The binder covers a helical face of a bacterial four-helix bundle copper-binding protein. In the middle of this face is a patch of alanines, whose small side chains leave a low, nonpolar surface, and around it lie acidic residues and several arginines. All structures and binding effects described here come from computation, not from experiment.

Target sequence: MDHLQEMLRNQPHQPSAMAAIQRCIEACNDCAQACTSCADACLSEKDPGKLIYCIRLDLDCADLCAATGRIISRLTKPNRALTEGVLEACIIACGACADECREHAEMHAHCRICAEACDACAAACQSLLEAMQ

Starting binder: GLSPDEREFARAVRRYAIRKLIRYLRRLRDEKNLSEEEREKLRRKAEWSLYLVEKYAPFDEDGDILDEKEEEIRRYPDFEELQERARRRYGR

Predicted structure:
Amino acid sequence: MDHLQEMLRNQPHQPSAMAAIQRCIEACNDCAQACTSCADACLSEKDPGKLIYCIRLDLDCADLCAATGRIISRLTKPNRALTEGVLEACIIACGACADECREHAEMHAHCRICAEACDACAAACQSLLEAMQ
Amino acid sequence: GLSPDEREFARAVRRYAIRKLIRYLRRLRDEKNLSEEEREKLRRKAEWSLYLVEKYAPFDEDGDILDEKEEEIRRYPDFEELQERARRRYGR
Repeated sequence: MDHLQEMLRNQPHQPSAMAAIQRCIEACNDCAQACTSCADACLSEKDPGKLIYCIRLDLDCADLCAATGRIISRLTKPNRALTEGVLEACIIACGACADECREHAEMHAHCRICAEACDACAAACQSLLEAMQ
Repeated sequence: GLSPDEREFARAVRRYAIRKLIRYLRRLRDEKNLSEEEREKLRRKAEWSLYLVEKYAPFDEDGDILDEKEEEIRRYPDFEELQERARRRYGR
């Protein structure tokens, strides 16, 4: 049972962009988890020294996605400038992480999975920004 | 099949991937001072972006909606080779 969907359906306030908000929260949560797991998987590889930058970007992206998902979950009296700023920062973090993870995607499935989650999250954040205009 | 929300998300990912693909292809065309290593990195970014475009392509409800940017991609000189390489490298 996905409690997010049930919670959003029962909010007293229903913004017109609710579908974009929901998908963005879901993508942020998924990406935060994927990046957290990918960083840990990188540490477990035979030669983690080649993955240090991937680990660093995973950690940044995980933090940004987690914060973004929590902020956009708050529908009351939103701060438009803050929301746009955090979405833009999240897109940057996801883009950088996806680019780095892609470099290792052929050799490490966890990097391929993470790169996919990061690009999907960046797309969801971009879509929400566009829905806000 | 996919729910309406899942189809809308797939369109968003595809649109995002198309924008990135066009950016990389234009850089390969226009940037004259790239080293071969830098060119190969851009090619791999383009291949990855195209993989995402195709992964999310079955979600286009109309099946016939190609915007001007998607048509530009298909006219890129080595598009068929890029497409084949992307499928071989990342696809099924």

At the start, the binder's first helix lays Phe9, Val13 and Tyr16 across the target's alanine patch, which comprises Ala120, Ala122, Ala123 and Ala124. Its second helix brings Trp48, Tyr51, Leu52 and Lys55 to the area around the target's Glu116 and Asp119, and Arg89 on its fourth helix pairs with the target's Glu106. Each new design is made from, and compared with, the best one so far, called the working design. All edits are to the binder.

Tyr24Phe leaves predicted affinity about the same. The tyrosine, on the first helix, only grazes the target's Asp99, and the phenylalanine has no lasting contact. The hydroxyl appears to contribute little, and the starting binder remains the working design.

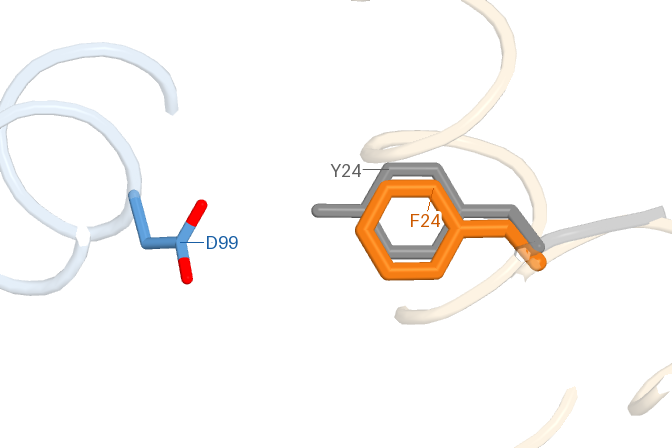
Tyr24Phe near the target's Asp99, with the old side chain in gray, the new one in orange and the target in blue. Here and below, any dashes link polar atoms that lie close in one sampled model; the discussion ignores those that don't recur across predictions.

Asp5Trp + Val13Met + Arg89Lys gives a far poorer predicted binder. The model cannot place it reliably, so there are no new contacts to read. Asp5 is peripheral, but Val13 normally rests on the target's Ala120 and Ala123, and Arg89 forms the salt bridge to Glu106. A longer side chain might crowd the alanines, or a lysine might pair less well, but no single edit can be blamed.

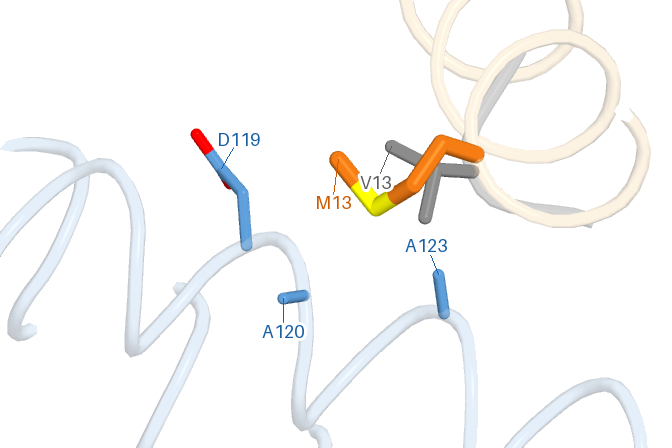
Val13Met, shown with the target's Asp119, Ala120 and Ala123.

With Ile22Leu, the modelled interaction is essentially unchanged. Neither isomer makes steady contact with the target from this first-helix position. Elsewhere, the binder's Phe9 picks up the target's Ala27 and its Lys45 loses a salt bridge to Asp99, with no evident net effect. The edit is not kept.

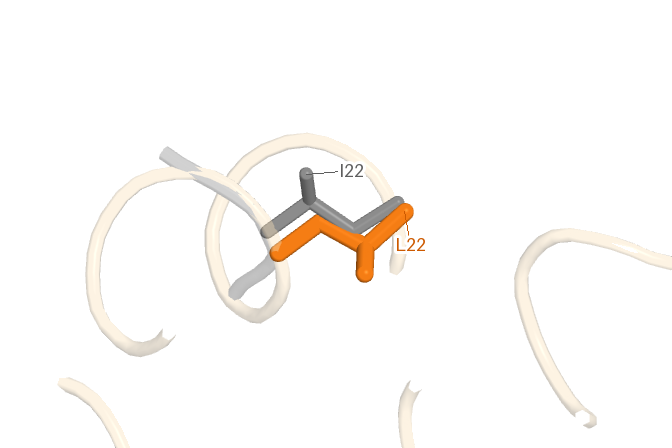
Ile22Leu, with no target residue near enough to be drawn.

Phe9Leu also makes little difference to predicted affinity. The phenylalanine ring lies against the target's Arg23, Ala120 and Ala124, whereas the smaller leucine only brushes them. The binder's neighbouring Glu8 comes to rest on that arginine, which may compensate, or the ring may simply matter less than its contacts suggest. Phe9 stays.

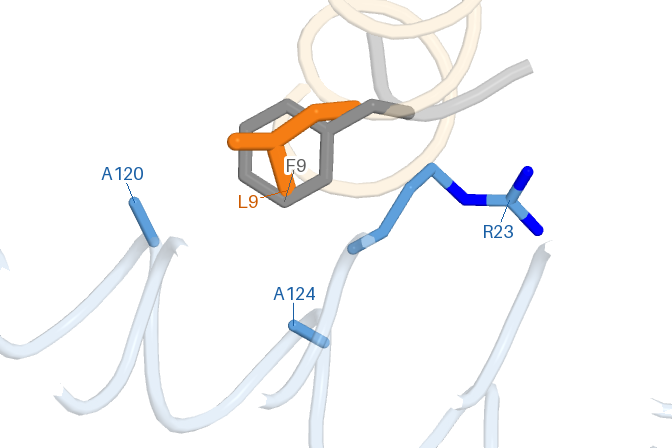
Phe9Leu beside the target's Arg23, Ala120 and Ala124.

Phe9Leu + Arg19Trp + Trp48Tyr is predicted to impair binding severely, and yields no trustworthy model of the complex. Since Phe9Leu is tolerated alone, suspicion falls on the other edits or on the combination. Arg19Trp removes the charge that pairs with the target's Glu130. Trp48Tyr shrinks a ring that spans the target's Arg102, Arg112, Ala115 and Glu116 and hydrogen-bonds to Asp119. Either loss could be costly.

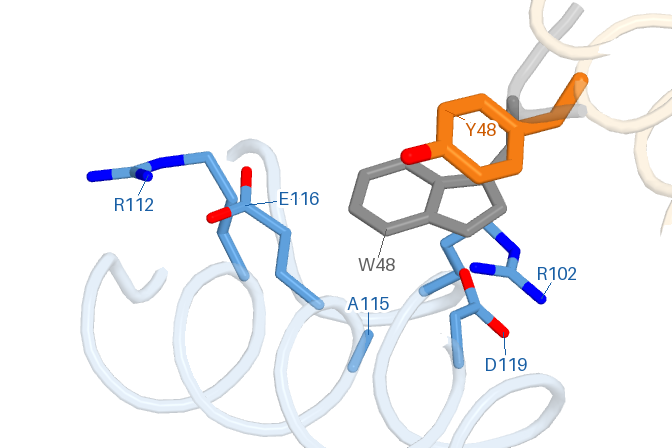
Trp48Tyr among the target's Arg102, Arg112, Ala115, Glu116 and Asp119.

For Phe9His, predicted affinity holds roughly level. The smaller, more polar ring makes only glancing contact with the target's Arg23 and Ala120, and the binder's Glu8 again settles against the arginine. Position 9 thus seems tolerant, though neither replacement offers a reason to change the working design.

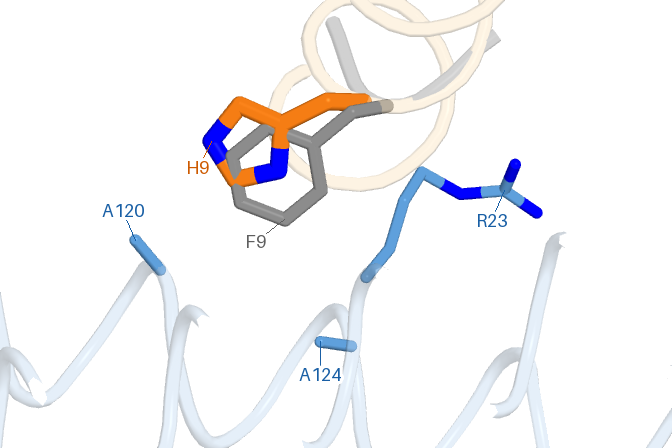
Phe9His, shown with the target's Arg23, Ala120 and Ala124.

Ala12Glu produces a far better predicted binder. The alanine, on the first helix, scarcely reaches the target's Ala123 and Ser127. Glutamate lies against Ser127 and Arg23 and forms a salt bridge with the arginine. The binder's Glu8 also meets Arg23, while Phe9 loses that contact and Lys45 loses its bridge to the target's Asp99. The gain plausibly comes from filling an underused spot, from pairing the charge, or from both. This becomes the working design.

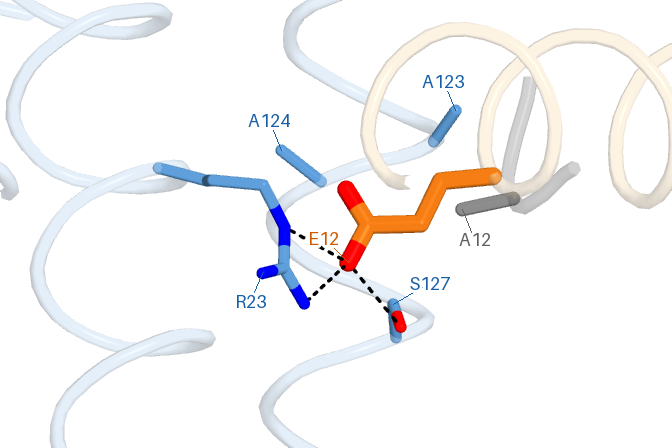
Ala12Glu with the target's Arg23, Ala123, Ala124 and Ser127.

Glu12Val leaves the modelled interaction about as strong as it is with glutamate. Valine cannot form the salt bridge, but it sits against the target's Ala123 and Ser127, and the binder's Phe9 regains Arg23. A negative charge is therefore not essential here. Both side chains are larger than alanine and contact Ser127, which suggests that occupying this space is what counts. Glu12 is retained.

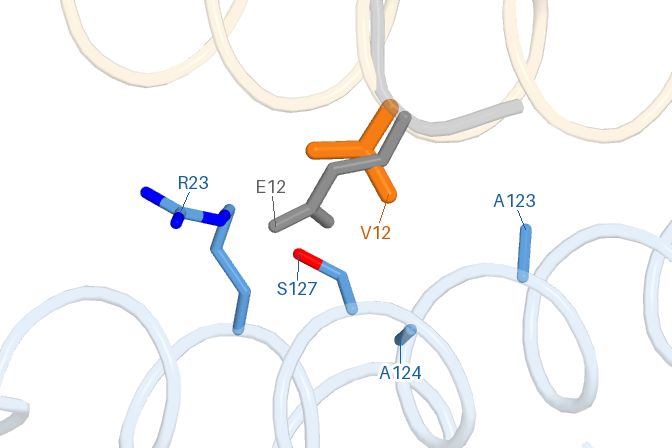
Glu12Val with the target's Arg23, Ala123, Ala124 and Ser127.

Predicted affinity decreases with Leu52Gln. The leucine, on the second helix, packs against the target's Asp119, while glutamine makes only faint contact with Asp119 and Glu116. A polar replacement might seem natural beside acidic residues, but these also have carbon atoms to cover, and leucine probably does that better. The edit is dropped.

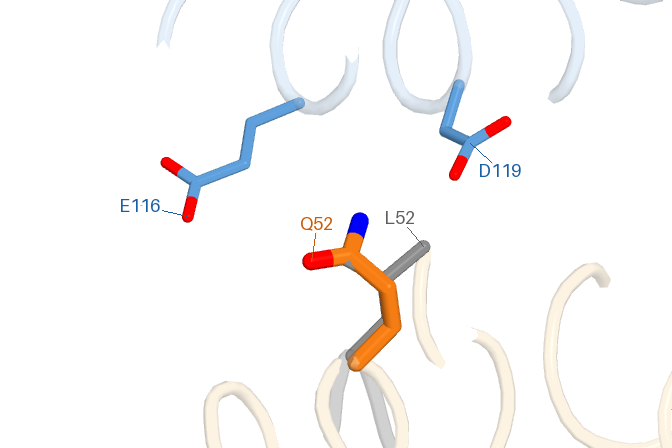
Leu52Gln next to the target's Glu116 and Asp119.

Tyr16Leu makes the modelled interaction much weaker. The tyrosine extends from the first helix over the target's Asp119, Ala122 and Ala123. Leucine keeps the alanine contacts but no longer reaches the aspartate. Hydrophobicity alone is apparently not enough, and this shallow surface likely needs the breadth and reach of the aromatic side chain. Tyr16 stays.

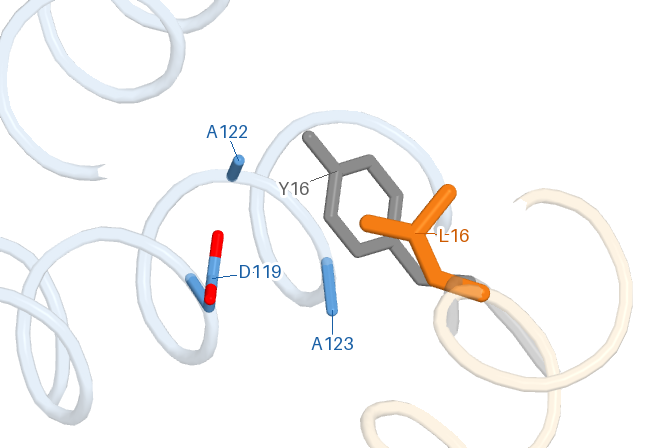
Tyr16Leu over the target's Asp119, Ala122 and Ala123.

Ala17Met + Arg44Glu + Val53Ala is predicted to improve binding. On the first helix, Met17 reaches the target's Asp119, which the alanine does not, and the binder's Tyr16 trades Asp119 for Gln126. On the second helix, Arg44, by now only skimming the target's like-charged Arg102, becomes a glutamate that forms a salt bridge with it. The binder's Lys41 also pairs with the target's Glu103, and Leu52 extends its packing to Glu116. Position 53 has no steady contact before or after. The added packing and the charge reversal are both plausible contributors, but their shares are unknown. All three edits enter the working design.

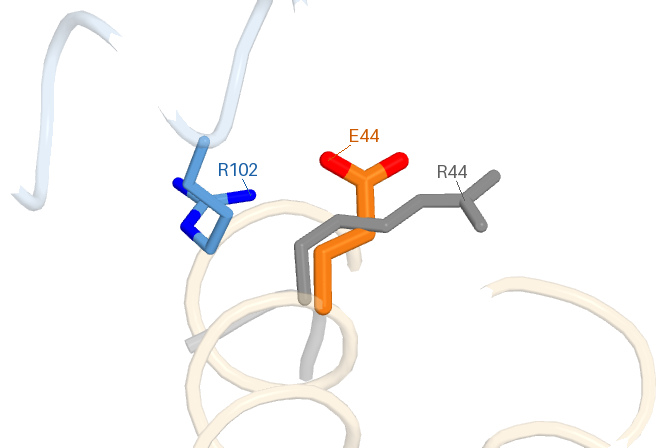
Arg44Glu facing the target's Arg102.

With Met17Phe, predicted affinity is far lower. The ring still contacts the target's Asp119, but other interactions give way. The binder's Lys20 loses the salt bridge it now makes with Asp119, Phe9 leaves the target's Ala120, and Glu44 parts from Arg102 and ends up near the like-charged Glu103. A rigid, bulky ring may shift the whole binder where flexible methionine can adapt. Met17 is kept.

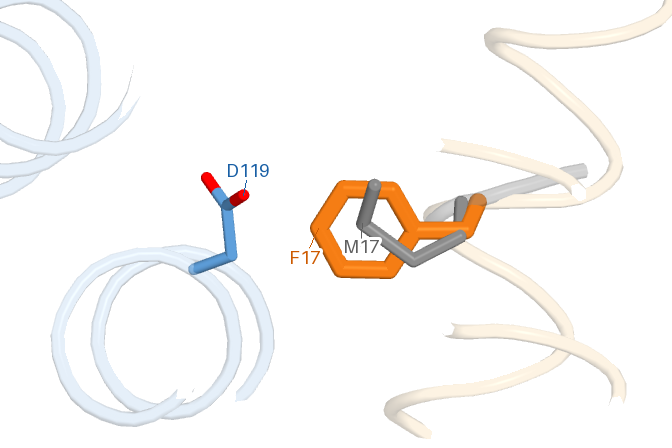
Met17Phe against the target's Asp119.

Met17Ile + Leu52Phe + Tyr56Phe sharply lowers predicted affinity. Ile17 still meets the target's Asp119, Phe52 still covers Glu116 and Asp119, and position 56 loses only a marginal contact with Ala120. The binder's Glu44 again lies close to the target's Glu103. These changes do not explain so large a drop. A poorer fit of the branched and aromatic side chains around Asp119 is possible, but the edits cannot be separated, and none is kept.

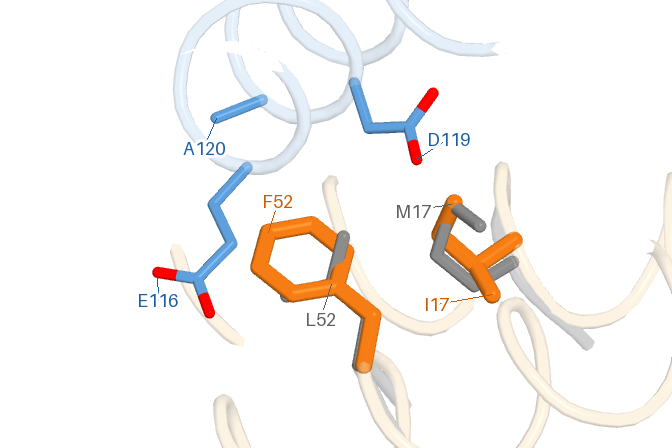
Leu52Phe and Met17Ile with the target's Glu116, Asp119 and Ala120.

Asp67Ser has no appreciable effect on predicted binding. The position is on the third helix, and neither side chain engages the target, so removing this charge seems immaterial to the interface. The working design stands.

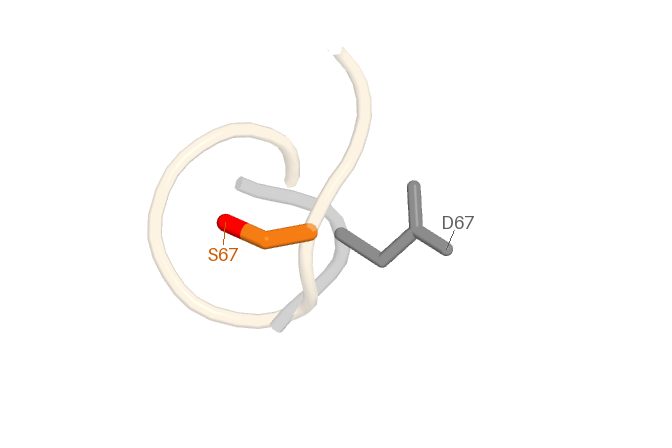
Asp67Ser, with no target residue close enough to appear.

Asp64Lys is about as good a predicted binder as the working design. This loop residue makes no steady contact with the target in either form, which probably explains why even a charge reversal passes unnoticed. It is not adopted.

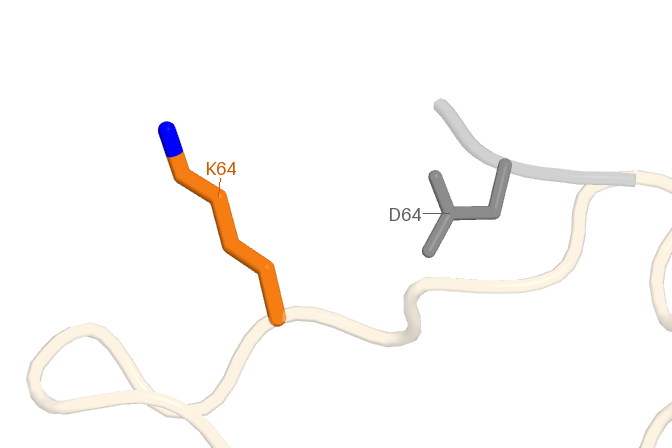
Asp64Lys, with the old binder overlaid on the new pose and no target residue near enough to be drawn.

The modelled interaction gets weaker with Met17Ala + Arg23Glu + Glu40Arg. Binder positions 23 and 40 stay clear of the target throughout, whereas Ala17 gives up the methionine's contact with Asp119. The binder's Tyr16 returns from the target's Gln126 to Asp119, Lys20 loses its salt bridge, Leu52 leaves Glu116, and Glu44 nears Glu103. This fits a useful role for Met17, although the two charge reversals could also act indirectly. The edits are discarded.

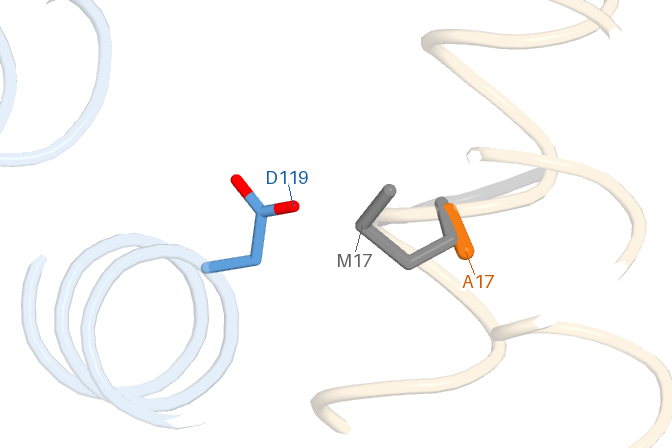
Met17Ala near the target's Asp119.

Asp5Asn + Glu12Gln + Lys20His is a poorer predicted binder. Asn5 turns a fleeting contact into packing and a hydrogen bond with the target's Arg23. Gln12 hydrogen-bonds to Arg23 and Ser127 but gives up the salt bridge, and His20 loses the lysine's pairing with the target's Asp119. The binder's Tyr90 also leaves the target's Ala105. Because valine shows that position 12 can do without a charge, the loss of Lys20 is a reasonable suspect, though an unproven one. The working design is unchanged.

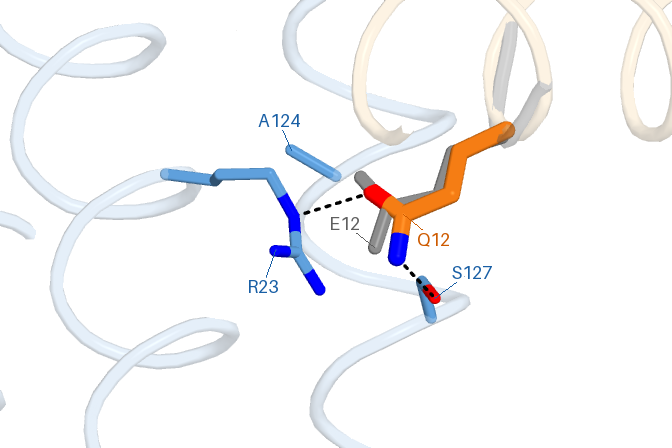
Glu12Gln with the target's Arg23, Ala124 and Ser127.

Arg15Asn + Glu44Lys + Tyr56Ile is predicted to impair binding. The binder's Arg15 has no steady target contact at this stage, nor does its replacement, and Ile56 loses only the tyrosine's light touch on the target's Ala120. The clearer change is that Lys44 puts a positive charge by the target's Arg102 and breaks that salt bridge, while the binder's Lys41 loses its bridge to Glu103. This supports an acid at position 44 without isolating its effect. The edits are not kept.

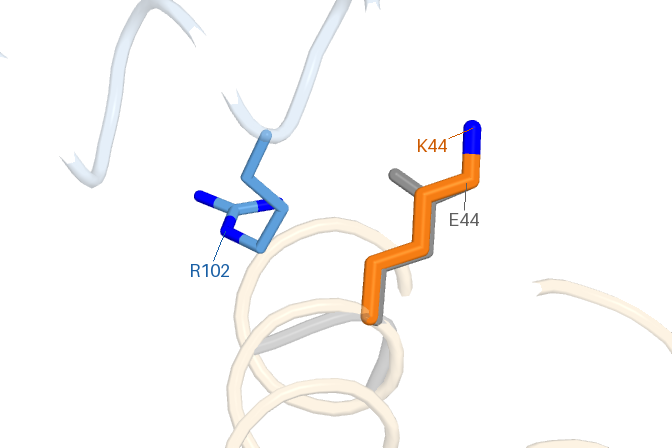
Glu44Lys beside the target's Arg102.

The best design overall carries Ala12Glu + Ala17Met + Arg44Glu + Val53Ala. Its predicted affinity is far higher than that of the starting binder, and its interface is modelled with confidence.

Final binder: GLSPDEREFAREVRRYMIRKLIRYLRRLRDEKNLSEEEREKLREKAEWSLYLAEKYAPFDEDGDILDEKEEEIRRYPDFEELQERARRRYGR

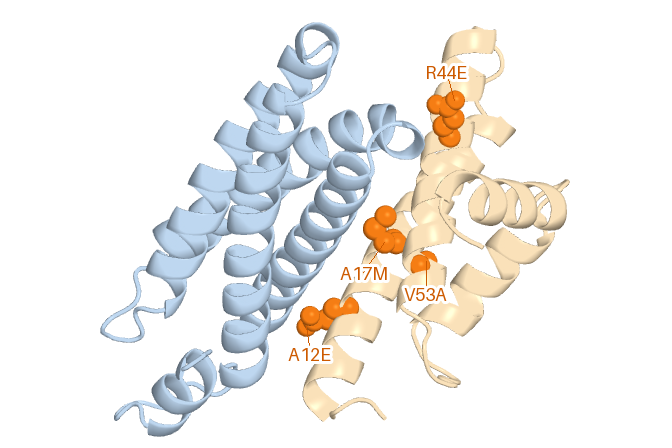
The whole final complex, with the target in pale blue, the binder in pale orange and the side chains that differ from the start as orange spheres.

The predictions favor a binder that covers the target's alanine patch and packs closely around Asp119. The firmest evidence comes from single edits. Binder position 12 needs more than an alanine to reach the target's Ser127, and glutamate or valine serves. Position 16 prefers the broad tyrosine to leucine, position 17 flexible methionine to phenylalanine, and position 52 nonpolar leucine to glutamine. Val13 on the alanines and Trp48 between the target's Arg102 and Asp119 are worth preserving, although they are changed only alongside other edits.

Around this core, the favored design matches the target's charges. The binder's Glu44 faces Arg102, Lys20 faces Asp119, Lys41 faces Glu103, Lys55 faces Glu116, Arg19 faces Glu130 and Arg89 faces Glu106, though none of these pairs is tested alone. Position 9 tolerates smaller residues, and the edits tried at 22, 24, 64 and 67 barely move predicted binding. The changes to avoid are shrinking Tyr16, putting a rigid ring at 17, making 52 polar and, more tentatively, removing the charge at 20 or placing a positive one at 44.